The target was an archease domain-containing protein from bacteria.

Target sequence: MGFKDPDFSYIDHTADLGIVVRGGSLKELFEAAAGALTRLMIHGAPPGQERRSHLTLHGDDPADLMVRFLGEILYLFEGEHRILKGVSVDSVSSSNLSATLETVPFDEGRIEIVNEIKAVTYHGSEVAEKQGHWEARIIFDL

Starting nanobody binder, numbered sequentially: QVQLVESGGGLVQAGGSLRLSCAASGSISGIEAMGWYRQAPGKQRELVAAITSSGALIYADSVKGRFTLSRDNAKNTVYLQMNSLKPEDTAVYYCNVKKRNDYWGQGTQVTVSS

Here is the predicted structure of the unmutated complex.
């Protein structure tokens, strides 16, 4: 279990960190966003005992849902000291998400941090269906 | 500090139910998550269920569908309804509150007999 290669690119200019993520469905978009965030936080994943957990959450619209979803992944990293190794979105709508998460533990001194991301912001965040695919614009505070 | 008051553990037959509660008091602004962990003899402490400040619910795979976590925001209390209990659920259950630091209850024993 792991991530497929997430389809994302950097936003051209900002004092913060921004990306655009793409997916063929809303499920794939959220899965790609989780993978992109993980790559922005660390290089690779340490070996360790995988743990499966289940997440449910509610948001007001798809952009709010995305910000909250990515916020939970940051919580696992900061609060539980676990790195997301894989994700499967079990269901997603405009306002609700459930997902199965696979995580591994880490020691902070033994991982390579790429960015120290403090938060996922609502500023400039957007989730939109385009012809044939979905896109998300996401801004992170460093 | 945060003070945690736990209750609800005990001995129950397999298939039975228990409800744990944990009330937080003291410096409770800025709580990021509340929930329950458990530790069986010889094993590492593991997450059972947590509710975050945004209302997201996280469950361990082993308890999904059997345990339900809920929160009374007015009382800063979380409840863990444990149904369809199995002998492998036997453990000390710890309430946890996360802010900048982790705060832990003293633990309550849950024993499920076959």

All structures and binding effects described here, however plausible, were computed rather than measured.

The first candidate carried p.Glu32Arg/p.Lys99Ala/p.Arg100Glu, at CDR1 and CDR3 positions with no stable target contact. It was predicted to outbind the starting design and became the baseline. The new residues made no stable contact either, leaving the gain unexplained.

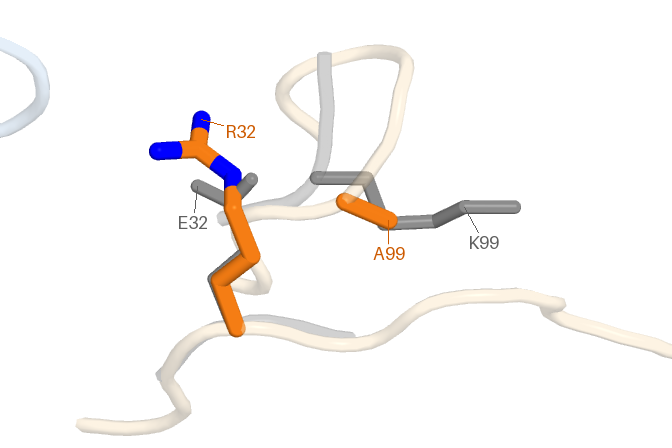
Binder mutations p.Glu32Arg/p.Lys99Ala, with old side chains gray and new ones orange; target residues, blue in other close-ups, were too distant to draw. In every panel, a dashed line is a polar contact in that particular model; the text goes by what most predictions agree on, which may be fewer bonds.

In p.Ala56Ser/p.Tyr59Thr, both mutations lay in CDR2, where Ala56 had rested against target Leu57 and Glu72, and Tyr59 had made a backbone-to-backbone hydrogen bond with target His54. Predicted binding deteriorated sharply, and the baseline was kept. Thr59 preserved the backbone bond, but Ser56 touched only target Leu57, and binder Ser54 lost its hydrogen bond to Glu72. Disengagement from that glutamate may have contributed.

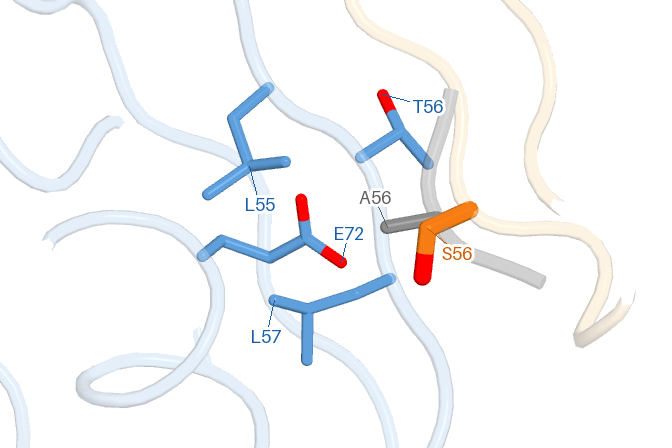
Binder p.Ala56Ser with target Leu55, Thr56, Leu57 and Glu72.

The mutation p.Leu57Gly altered a CDR2 residue whose backbone paired with that of target Thr56. According to the model, it probably lowered affinity, and it was dropped. The pairing persisted, and binder Ser54 gained packing against target Arg68, so lost contacts did not explain the decline. Glycine's flexibility may have made this strand-like segment costlier to order.

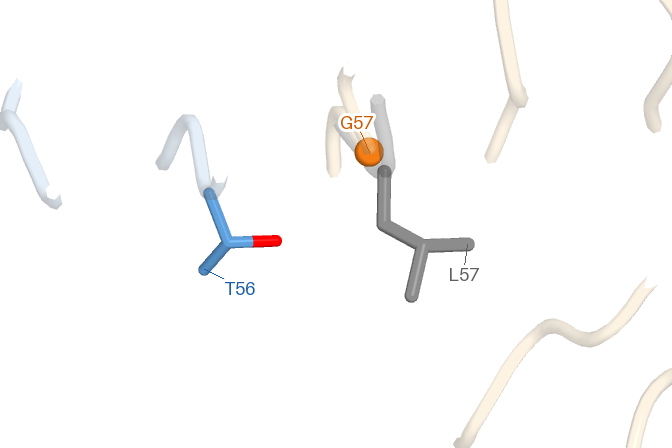
Binder p.Leu57Gly with target Thr56.

The candidate p.Ala56His/p.Lys98Asn replaced Ala56, which adjoined target Leu57 and Glu72, and CDR3 Lys98, which lay against target Tyr75 and Gly79. Relative to the baseline, it was predicted to be a much weaker binder and was discarded. It could not be placed reliably on the target. Histidine may have crowded position 56, or asparagine may have lacked lysine's reach.

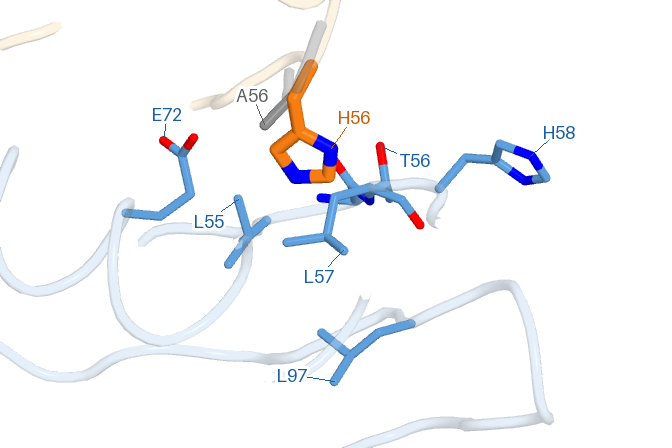
Binder p.Ala56His, overlaid on the earlier pose, near target Leu55, Thr56, Leu57, His58 and Glu72.

In p.Ser54Arg/p.Leu57Glu, CDR2 Ser54 had hydrogen-bonded to target Glu72 and, through its backbone, to Arg68, while binder Leu57 had paired with target Thr56. The computed effect on binding was favorable, and this candidate became the baseline. Both backbone interactions survived, and Arg54 packed against target Arg68 and Gly71 in place of serine's bond to Glu72. The longer side chain plausibly covered more of the helix, although its contribution was not isolated.

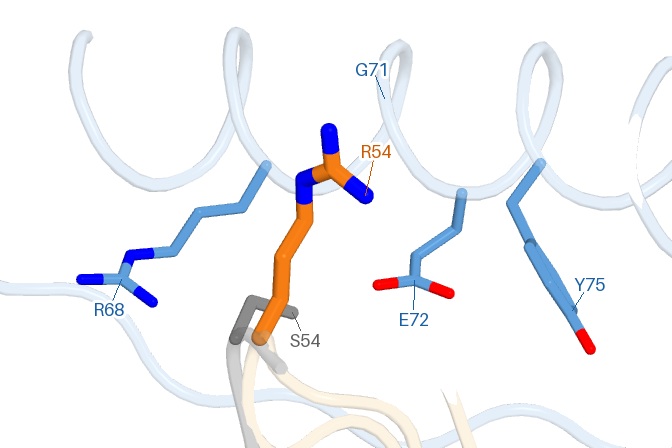
Binder p.Ser54Arg with target Arg68, Gly71, Glu72 and Tyr75.

The candidate p.Arg54Lys/p.Ala56Met/p.Ile58Val altered CDR2 residues that had touched target Arg68 and Gly71, Glu72, and Leu55, respectively. It was predicted to underperform the baseline by a wide margin and was set aside. The binder adopted a different pose: Lys54 met target Lys118 and formed a salt bridge with Glu78, Met56 touched Leu74 and Tyr75, and Val58 touched Tyr75. The shift suggested that the altered loop no longer fitted its original site.

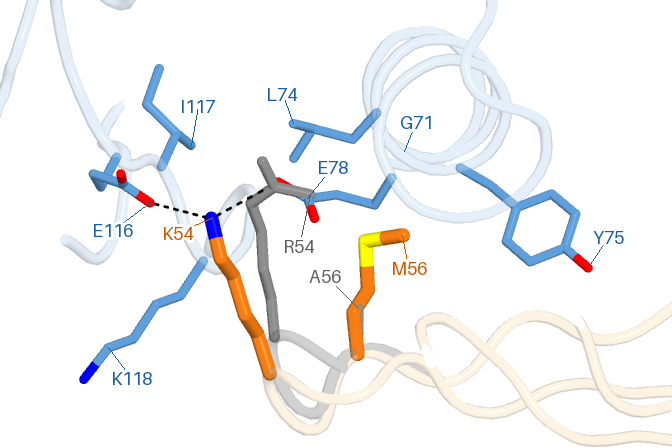
Binder p.Arg54Lys/p.Ala56Met, with the old binder overlaid on the new pose, near target Gly71, Leu74, Tyr75, Glu78 and Lys118.

In p.Ile58Thr/p.Lys98Glu, binder Ile58 had packed against target Leu55, and Lys98 against target Tyr75. Modelled binding fell steeply, so the baseline stood. No dependable pose emerged. Threonine offered less hydrophobic surface, and glutamate could have been repelled by the acidic residues near Tyr75; either might have been responsible.

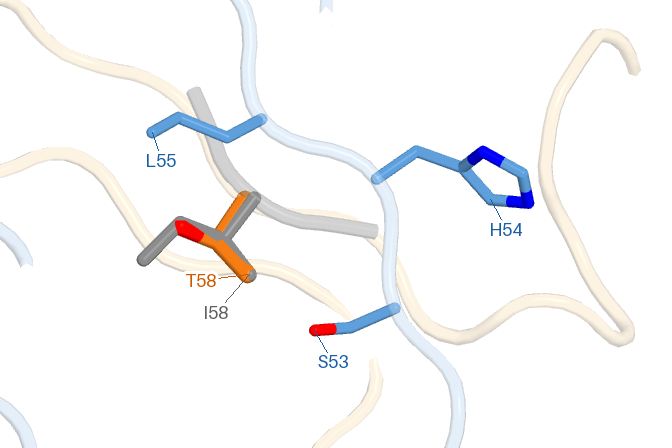
Binder p.Ile58Thr with target Ser53, His54 and Leu55.

The candidate p.Met34Arg/p.Glu57Leu changed CDR1 Met34, which had no persistent target contact, and reverted position 57, whose backbone paired with target Thr56. The model indicated a probable rise in affinity, and both mutations were carried forward. Arg34 made no persistent contact and Leu57 kept the same pairing, so these contacts did not account for the gain. A more positive net charge might have suited the glutamate-rich site.

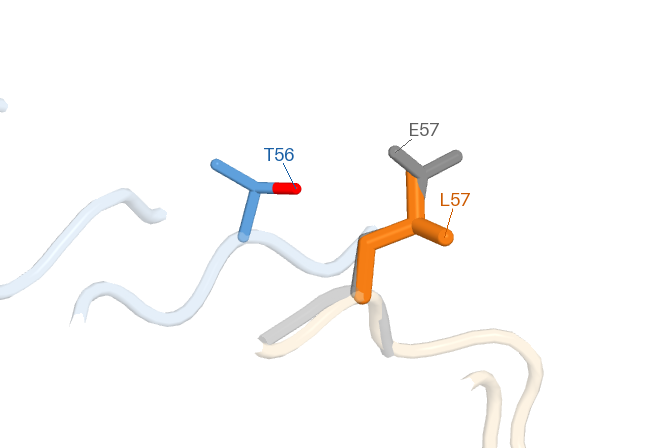
Binder p.Glu57Leu with target Thr56.

The mutation p.Arg32Tyr replaced a CDR1 arginine that, in this baseline, formed a salt bridge with target Glu78. The variant was predicted to be the weaker binder of the two and was not retained. Tyr32 lay against target Tyr75 instead, and binder framework Tyr37 gained packing against Glu80. These contacts apparently did not compensate for removing a positive charge near the acidic patch.

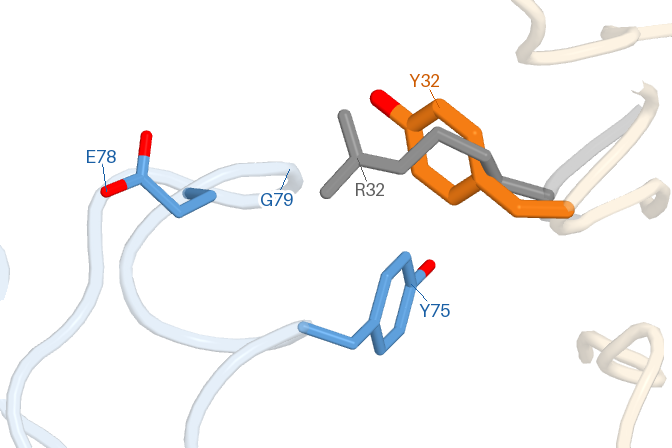
Binder p.Arg32Tyr with target Tyr75, Glu78 and Gly79.

In p.Ala33Trp/p.Arg54Gln/p.Leu57Ala, CDR1 Ala33 had sat against target Tyr75, and binder Leu57 had paired with target Thr56. Arg54, besides its contacts with target Arg68 and Gly71, had formed a salt bridge with Glu72 in this baseline. The predicted effect was strongly detrimental, and the candidate was dropped. Its placement was uncertain. Tryptophan may have collided with Tyr75, and glutamine could not supply arginine's charge.

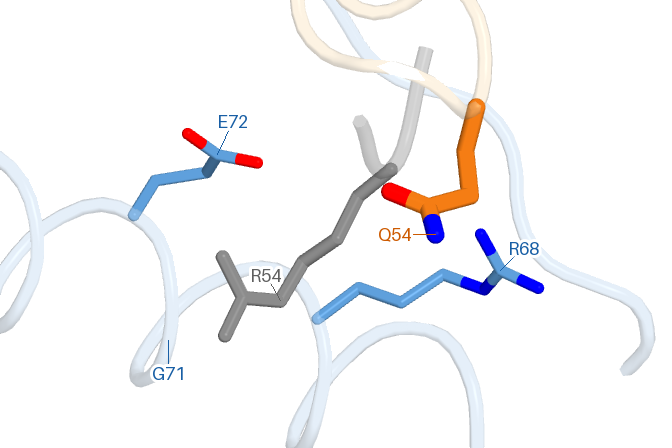
Binder p.Arg54Gln, overlaid on the earlier pose, with target Arg68, Gly71 and Glu72.

The candidate p.Ala33Leu/p.Arg54Asn likewise replaced the alanine facing target Tyr75 and the arginine spanning target Arg68, Gly71 and Glu72. It was expected to fall far short of the baseline, which was retained. The model again settled on no reliable arrangement. Added hydrophobic bulk at 33 or a short, neutral residue at 54 could have been the cause, even with binder Leu57 intact.

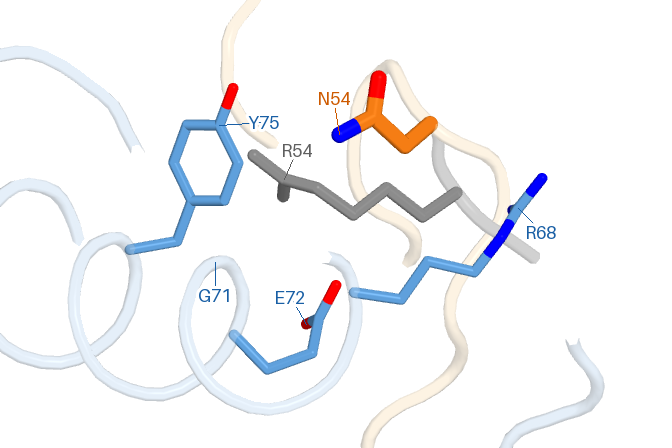
Binder p.Arg54Asn with target Arg68, Gly71, Glu72 and Tyr75.

In p.Arg32Lys/p.Ala33Asn, binder Arg32 had bridged to target Glu78, and Ala33 had contacted target Tyr75. Predicted binding held roughly steady, and the baseline was unchanged. Both new residues packed against Tyr75, while binder Lys98 lost contact with Tyr75 and Gly79. Binder Arg54 and Ala56 gained packing against target Glu72 and Leu55, respectively. Gains and losses may have cancelled, and the Glu78 salt bridge appeared dispensable here, with position 32 still positive.

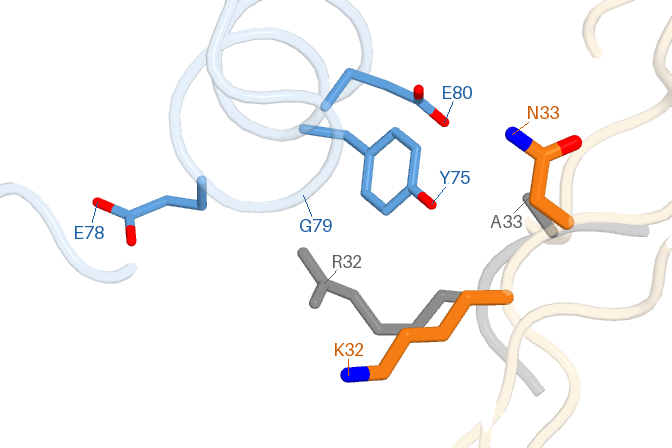
Binder p.Arg32Lys/p.Ala33Asn with target Tyr75, Glu78, Gly79 and Glu80.

The candidate p.Arg54His/p.Ala56Phe/p.Ile58Ser changed the CDR2 arginine lying along target Arg68, Gly71 and Glu72, the alanine beside Glu72, and the isoleucine against Leu55. In the model, affinity probably dropped substantially, and the mutations were not kept. No credible pose was obtained. Phenylalanine may have been too large for position 56, although arginine's charge and isoleucine's hydrophobic surface were lost simultaneously.

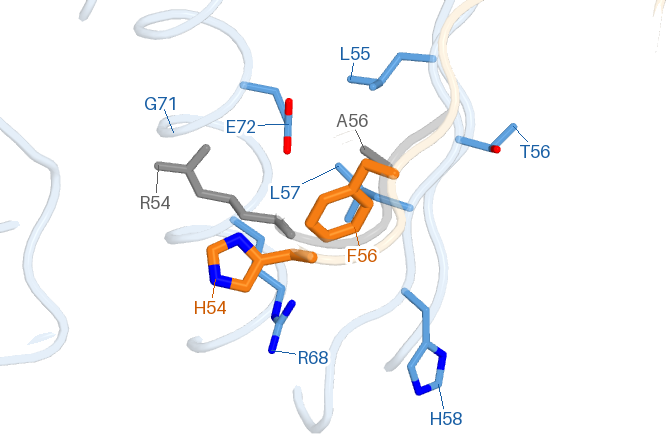
Binder p.Arg54His/p.Ala56Phe, overlaid on the earlier pose, near target Leu55, Thr56, Leu57, Arg68, Gly71 and Glu72.

In p.Ala33Phe/p.Lys98Ser, both original binder residues had packed against target Tyr75, with Lys98 also reaching Gly79. Compared with the baseline, this variant was predicted to bind far more weakly and was discarded. Its position on the target remained unresolved. A bulky ring on one side of Tyr75 and a shortened side chain on another may have disrupted the fit.

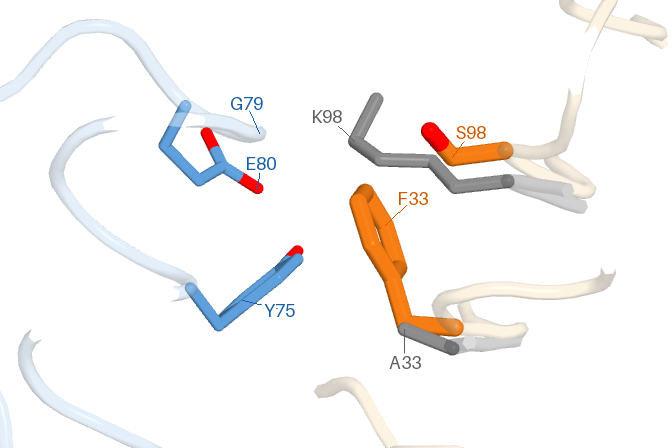
Binder p.Ala33Phe/p.Lys98Ser with target Tyr75, Gly79 and Glu80.

The mutation p.Ala56Gly removed the binder methyl group that had rested against target Glu72. The modelled effect on binding was favorable, and the candidate became the baseline. The Gly56 backbone hydrogen-bonded to Glu72, and binder Arg54 gained a hydrogen bond to the backbone of target Gly71, while Ile58 lost contact with Leu55. Glycine probably let the loop approach the helix more closely, consistent with the poor showing of every candidate that enlarged this position.

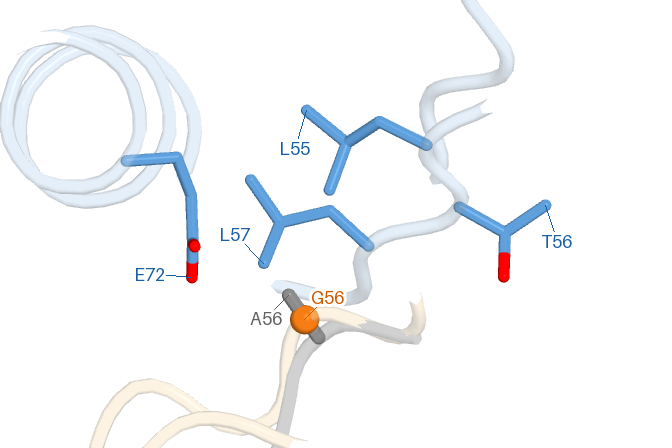
Binder p.Ala56Gly with target Leu55, Thr56, Leu57 and Glu72.

The best design overall therefore carried p.Glu32Arg/p.Met34Arg/p.Ser54Arg/p.Ala56Gly/p.Lys99Ala/p.Arg100Glu. It had a confidently modelled interface and was predicted to bind far better than the starting nanobody.

Final sequence: QVQLVESGGGLVQAGGSLRLSCAASGSISGIRARGWYRQAPGKQRELVAAITSRGGLIYADSVKGRFTLSRDNAKNTVYLQMNSLKPEDTAVYYCNVKAENDYWGQGTQVTVSS

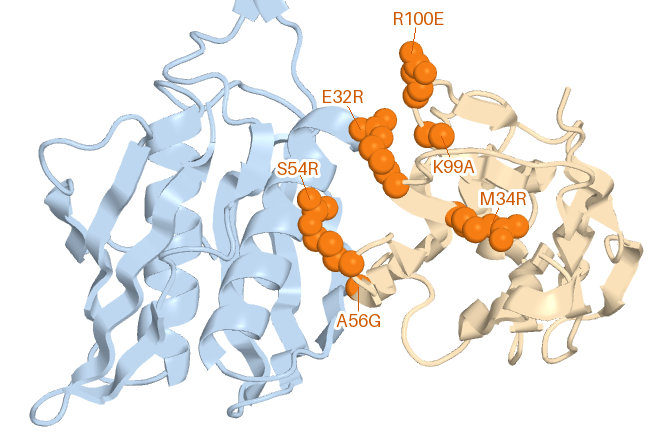
The final complex, with the target pale blue, the binder pale orange and side chains differing from the start as orange spheres.

Overall, the predictions favored a binder that engaged both a strand and a helical face of this target. Along the strand, binder Leu57, Tyr59 and framework Asp61 paired backbone to backbone with target Thr56, His54 and Arg52, and Lys64 packed against His54. On the helical face, binder Thr52 and Gly56 hydrogen-bonded to Glu72, Arg54 lay along Arg68 and Gly71, and Tyr37 hydrogen-bonded to Glu80. Binder Ala33, Thr52, Ile58 and Lys98 surrounded target Tyr75.

Single mutations supported glycine over alanine at binder position 56, leucine over glycine at 57, and arginine over tyrosine at 32. Combined mutations pointed less firmly to arginine at 54, a compact residue at 33, hydrophobic isoleucine at 58 and a long, positive side chain at 98. The predictions argued against enlarging position 56, placing bulky hydrophobic residues at 33, and shortening or reversing the charge of Lys98.